# Editing a nanobody against bacterial thiol peroxidase

This site on a bacterial thiol peroxidase poses a mixed chemical problem. A binder must cover a methionine on the C-terminal helix while accommodating the charged side chains and polar backbone groups around it. All structures and outcomes described here are computed from models of the interface, and none is measured.

Target sequence: MTVTFQNNPVSISGSFPKVGDRLPSFTLCGADLNDLSNEDFKGKKIVMSIFPSIDTPVCSKSVKVLQNALMTRNDTVLLCVSADLPFAMSRFCTEHAVANVTNASFFREPAFTERFGVNLNEGALRGLAARAVIVADEFGVITHSELVNEITNEPDYDRILMSL

Starting nanobody (VHH): QVQLVESGGGLVQAGDSLRLSCAASGLTSSSSLMGWFRQAPGREREFVASIRGDGKKTYGTDSVKGRFAISRDNAKNTMYLQMNSLKPEDTAVYYCAAGVRSGRQSGTLYWGQGTQVTVSS

Computed backbone of the complex, before any changes:
Amino acid sequence: MTVTFQNNPVSISGSFPKVGDRLPSFTLCGADLNDLSNEDFKGKKIVMSIFPSIDTPVCSKSVKVLQNALMTRNDTVLLCVSADLPFAMSRFCTEHAVANVTNASFFREPAFTERFGVNLNEGALRGLAARAVIVADEFGVITHSELVNEITNEPDYDRILMSL
Amino acid sequence: QVQLVESGGGLVQAGDSLRLSCAASGLTSSSSLMGWFRQAPGREREFVASIRGDGKKTYGTDSVKGRFAISRDNAKNTMYLQMNSLKPEDTAVYYCAAGVRSGRQSGTLYWGQGTQVTVSS
Repeated sequence: MTVTFQNNPVSISGSFPKVGDRLPSFTLCGADLNDLSNEDFKGKKIVMSIFPSIDTPVCSKSVKVLQNALMTRNDTVLLCVSADLPFAMSRFCTEHAVANVTNASFFREPAFTERFGVNLNEGALRGLAARAVIVADEFGVITHSELVNEITNEPDYDRILMSL
Repeated sequence: QVQLVESGGGLVQAGDSLRLSCAASGLTSSSSLMGWFRQAPGREREFVASIRGDGKKTYGTDSVKGRFAISRDNAKNTMYLQMNSLKPEDTAVYYCAAGVRSGRQSGTLYWGQGTQVTVSS
């Protein structure tokens, strides 16, 4: 399976989850360096925003847009997932006044990208995650499944919000 | 081809009610997610409410919660937005949108042309 980076093909591995599936099991590193798993979000809707790195302009913009759209929703968690160390993700949030997100890193769980079908196999971005958004309802059932074909493009924010 | 046609907009006074309709064609109702967005002059388009294809699950943004109700009639392939207790800040062009799945992945949204709602104080 292939996505693109600046219109150049990049091989991607794993099986990307689909609408109607249950959100796959995950273990990720939270901001306090403790593990986060599906059980930490039981009963909440989840907007899982997966991206190559918080330090790129598209990633930083998408986090801000989604945080602002979701900031008054107490039934929904914005879970931001990347290879970045939790320290870097926390610094980004402080510097950009981003307060209402849950940062999660796969730096010590590299199998995450294969399990979620977002593993970039080749090129300069290999080992990072592709850009994707998965929305799961309060029962863990996926209602939005978006693998962004061109990594530098933004996800479809309107479609994400409709899926909540 | 998917086509969405809104109707029911108009000029009303604050506190009034209005019902918007969105007639859809080219949709498979059980596989579509439908919703309403609105755009006030000089502002970005914002989400209002959505409804799943089976009509059982709905969601609405906080600013309209308790005042607006979304519904659909799959036999008529029509979605509705019942707007009660209207406020001047509800003044906007209201757009119908539909998400049609491509296989099991989320697809792009289709949009109607919009219907104007104006609420005077």

Numbering is sequential along each chain. Initially, binder residues L33, F37, F47, S50, A97 and L109 surround target M162. Binder R45 forms a salt bridge with target D158, and binder S106 hydrogen-bonds to target H144 and S145.

## R101Y

The CDR3 edit R101Y ranks higher than the starting design. The arginine has no stable partner, whereas the tyrosine rests against target V19, and binder R104 gains a hydrogen bond to that valine's backbone. An aromatic ring plausibly suits this nonpolar spot better than a flexible, charged chain. This design becomes the running best.

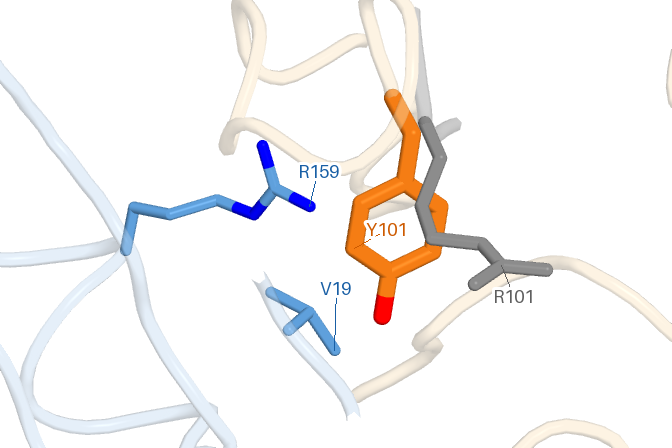
Binder edit R101Y with target V19 and R159, showing the old side chain in gray, the new one in orange and target residues in blue. In every panel, a dashed line is a polar contact in that particular model; a bond that most other predictions lack is treated as absent in the text.

## G99M

G99M, in CDR3, is predicted to diminish binding sharply. Glycine only grazes target R159 and M162, while methionine presses against both and S163. Despite gains elsewhere, binder F47 and S50 lose their contacts with target M162, suggesting that the added bulk displaces the helix. G99 is retained.

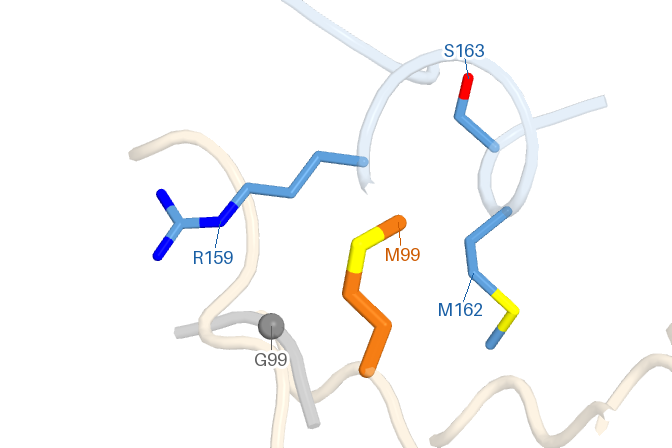
Binder edit G99M with target R159, M162 and S163.

## L109N

With L109N in CDR3, predicted affinity decreases greatly. Leucine lies against target D158, R159 and M162, but the asparagine variant cannot be placed reliably. A polar amide is probably a poor cover for the methionine and the neighbouring side-chain carbons, and L109 stays.

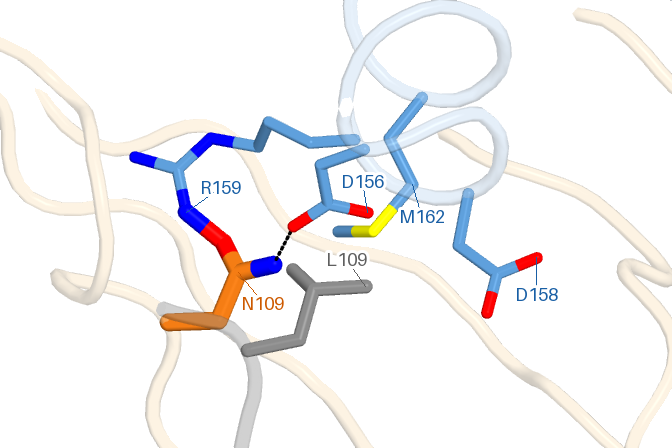
Binder edit L109N with target D156, D158, R159 and M162.

## K56R, R104P and T108E

Combining K56R in CDR2 with R104P and T108E in CDR3 outperforms the running best in silico. Binder K56 has no lasting contact, whereas R56 forms salt bridges with target D137 and E138. Proline at binder position 104 stays against target K18 but gives up the arginine's salt bridge to D21 and side-chain hydrogen bond to V19. Either residue at binder position 108 merely brushes target R159.

Elsewhere, binder T58 and Q105 gain hydrogen bonds to the target backbone at L164 and L147, respectively, and binder Y59 now engages target R73 through its backbone instead of its side chain. The gain belongs to the combination, and all three edits carry forward.

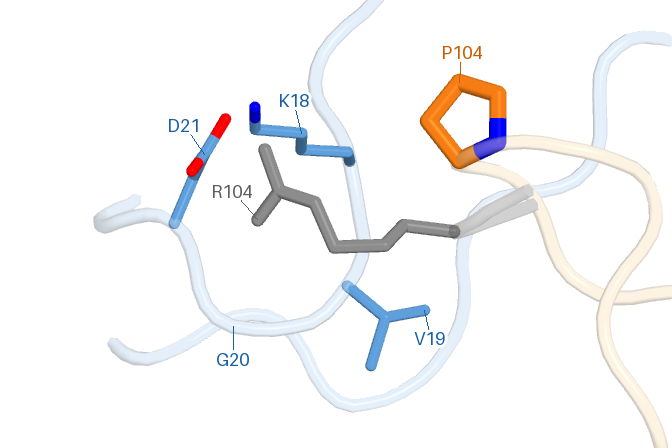
Binder edit R104P with target K18, V19, G20 and D21.

## R56E

The CDR2 charge reversal R56E ranks lower than the running best. The salt bridges to target D137 and E138 disappear, and glutamate finds no steady replacement. These acidic residues likely favor a positive partner long enough to reach them, so R56 remains.

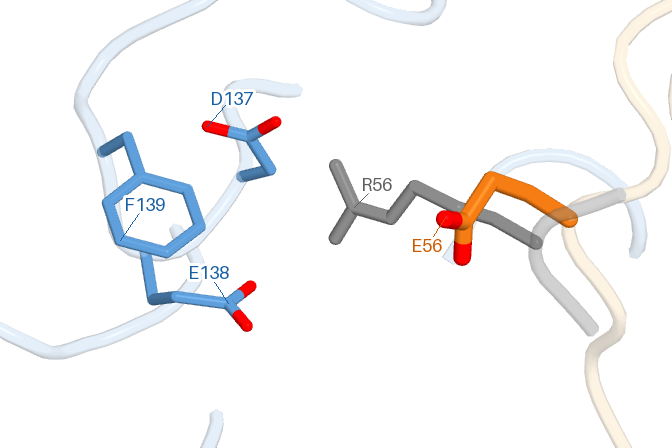
Binder edit R56E with target D137, E138 and F139.

## R52P

R52P, also in CDR2, comes out far behind in the prediction and is dropped. Arginine makes only glancing contact with target D137 and T143, yet the variant has no dependable binding mode. The contacts do not explain this, although proline may distort the CDR2 backbone.

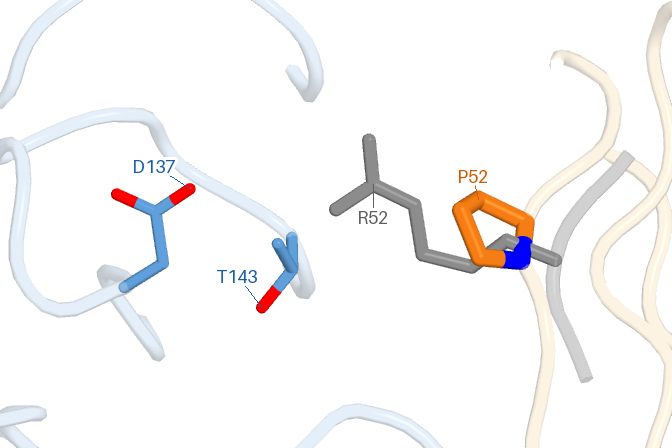
Binder edit R52P with target D137 and T143.

## S106L, G107S and L109F

Together, the CDR3 edits S106L, G107S and L109F underperform severely in silico. In the running best, binder S106 hydrogen-bonds to target H144 and S145, binder G107 bonds through its backbone to target R159, and binder L109 covers the helix. The variant's placement is uncertain. Crowding is plausible because every residue grows, but no single edit can be blamed, and none is kept.

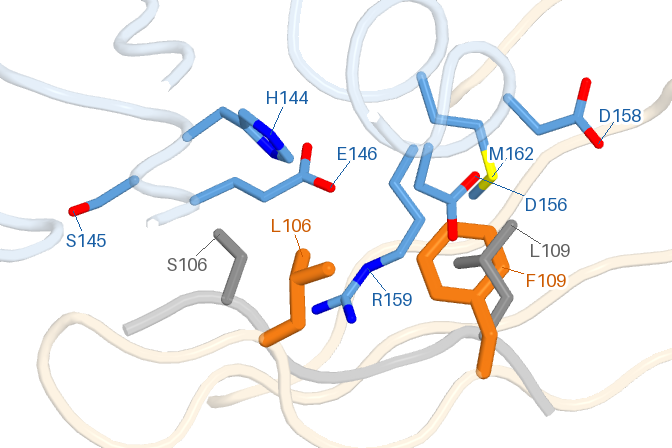
Binder edits S106L and L109F with target H144, S145, D158, R159 and M162.

## G107L

G107L in CDR3 ranks far lower and is discarded. Its backbone hydrogen bond to target R159 survives, and binder Y101 gains one to target T143. However, binder V100, Q105 and S106 lose hydrogen bonds to target R159, L147 and S145, respectively. Glycine may permit a loop shape that leucine disrupts.

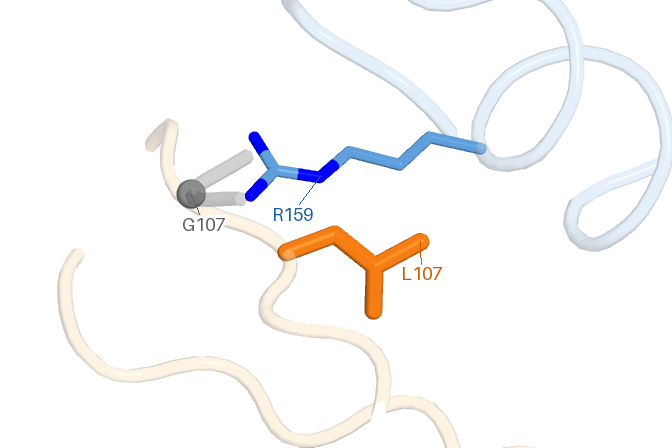
Binder edit G107L with target R159.

## S50Y

Predicted affinity decreases steeply with the CDR2 edit S50Y. Serine sits against target M162 and hydrogen-bonds to its backbone, whereas the tyrosine variant yields no trustworthy complex. Tyrosine also has a hydroxyl, but its ring probably cannot fit here. S50 stays.

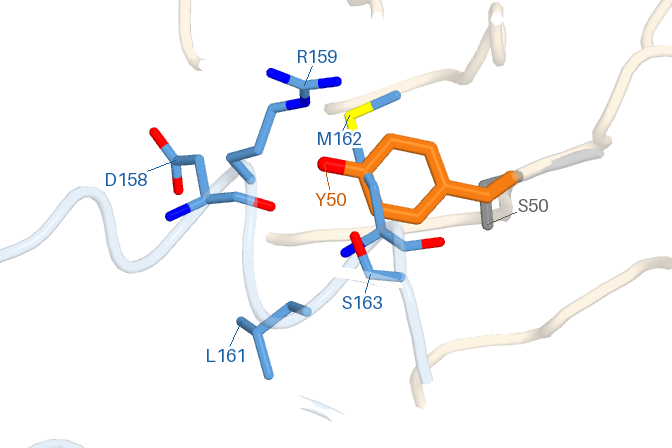
Binder variant S50Y laid onto the earlier design's pose, with target D158, R159, L161, M162 and S163.

## E108Y

E108Y, in CDR3, is predicted to diminish binding greatly and is not kept. Glutamate only skims target R159, yet with tyrosine the model cannot settle on a binding mode. So marginal a contact does not account for the loss.

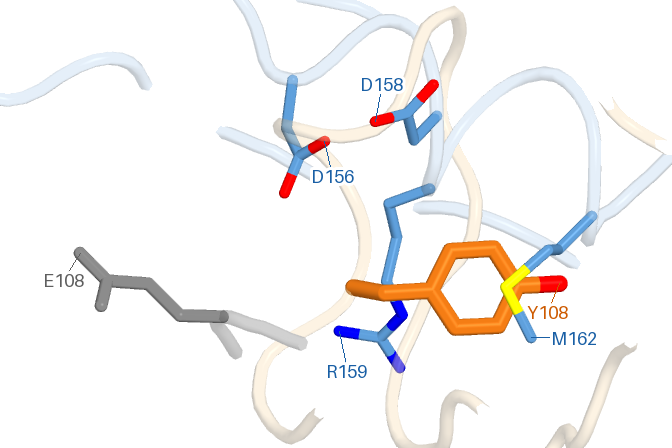
Binder variant E108Y laid onto the earlier design's pose, with target D156, D158, R159 and M162.

## S106N

The CDR3 edit S106N ranks about level with the running best. Asparagine preserves the hydrogen bond to target H144 and the backbone pairing with S145, while trading a side-chain hydrogen bond to S145 for close contact. Either small polar residue appears to serve, and the running best keeps serine.

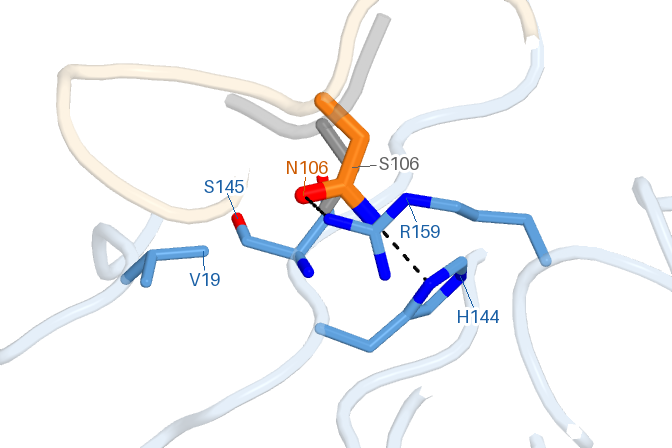
Binder edit S106N with target V19, H144, S145 and R159.

## Y59N, V100G and L109I

A design with Y59N in CDR2 plus V100G and L109I in CDR3 comes out behind in the prediction. Binder positions 59 and 100 keep their backbone hydrogen bonds to target R73 and R159, and isoleucine touches the same helix residues as leucine. However, binder A97 loses contact with target M162, and binder S106 loses its hydrogen bond to target H144. This suggests a shifted fit that cannot be traced to one edit, and all three are dropped.

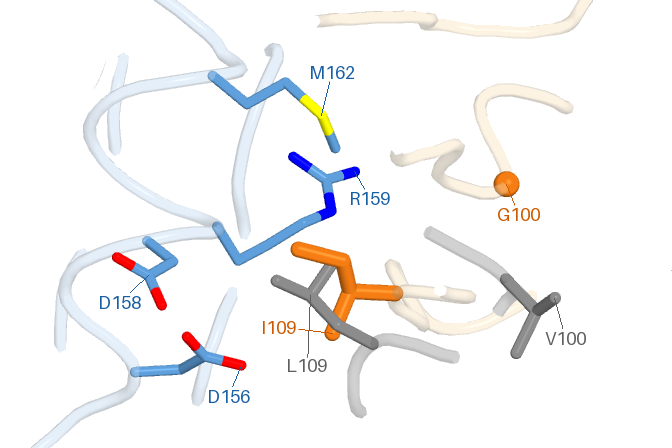
Binder edits L109I and V100G with target D156, D158, R159 and M162.

## G99K

G99K in CDR3 underperforms by a wide margin in silico. Glycine scarcely reaches target R159, and the lysine variant has no well-defined position on the target. Alongside G99M, this implies little room for a long side chain, charged or not. Glycine remains.

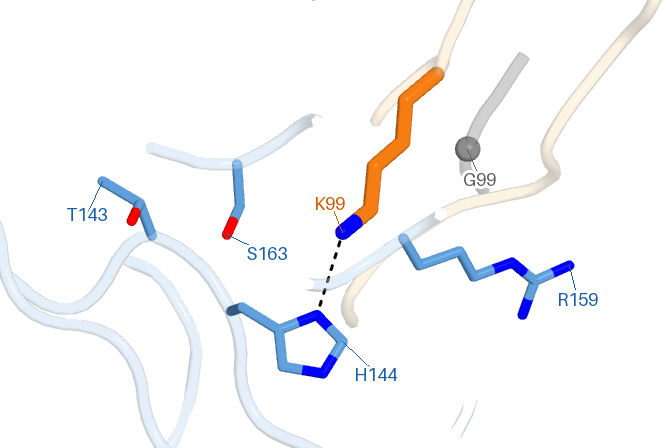
Binder edit G99K with target T143, H144, R159 and S163.

## L33F

The CDR1 edit L33F ranks far lower and is set aside. Leucine nestles against target M162 and S163, but phenylalanine leaves the complex uncertain. Both are nonpolar, so the larger, rigid ring is the likely difficulty.

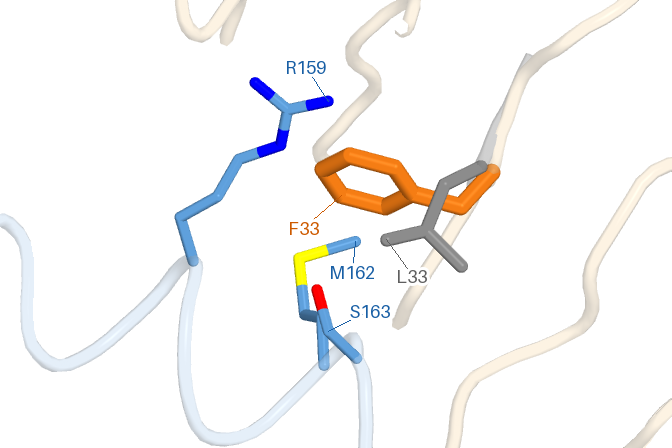
Binder variant L33F laid onto the earlier design's pose, with target R159, M162 and S163.

## T58N

T58N, in CDR2, is predicted to boost binding and is kept. Threonine touches target L164 and hydrogen-bonds to its backbone. Asparagine still touches L164 but bonds instead to target R73 and the backbone of L161 and M162. Its amide both donates and accepts hydrogen bonds, which probably lets it link the arginine to exposed carbonyls at the helix end.

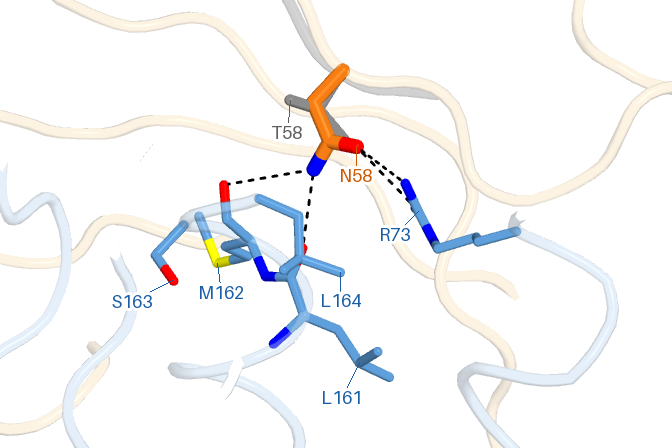
Binder edit T58N with target R73, L161, M162, S163 and L164.

## What the predictions favor

The best design overall carries K56R, T58N, R101Y, R104P and T108E. It ranks far higher than the start, with a confidently predicted interface.

Its sequence: QVQLVESGGGLVQAGDSLRLSCAASGLTSSSSLMGWFRQAPGREREFVASIRGDGRKNYGTDSVKGRFAISRDNAKNTMYLQMNSLKPEDTAVYYCAAGVYSGPQSGELYWGQGTQVTVSS

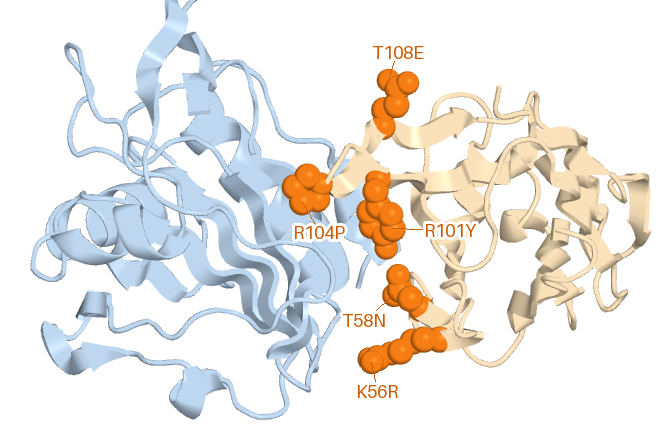
The whole final complex, with the target pale blue, the binder pale orange and side chains that differ from the start as orange spheres.

The predictions favor a snug, largely nonpolar enclosure for target M162, built from binder L33, F37, F47, A97 and L109, with a small hydrogen-bonding serine at position 50. Around it they favor an amide at binder position 58 for the helix end, an aromatic ring at 101 for target V19, and arginines at 45 and 56 for the acidic target residues D158, D137 and E138. In CDR3, serine or asparagine at 106 suits the target strand, while the backbone at 100 and 107 holds target R159.

The predictions disfavor added bulk at binder positions 33, 50, 99 and 107, proline at 52, negative charge at 56, tyrosine at 108 and a polar amide at 109. Overall, they favor preserving the fit around the methionine and adding chemically matched contacts at its periphery.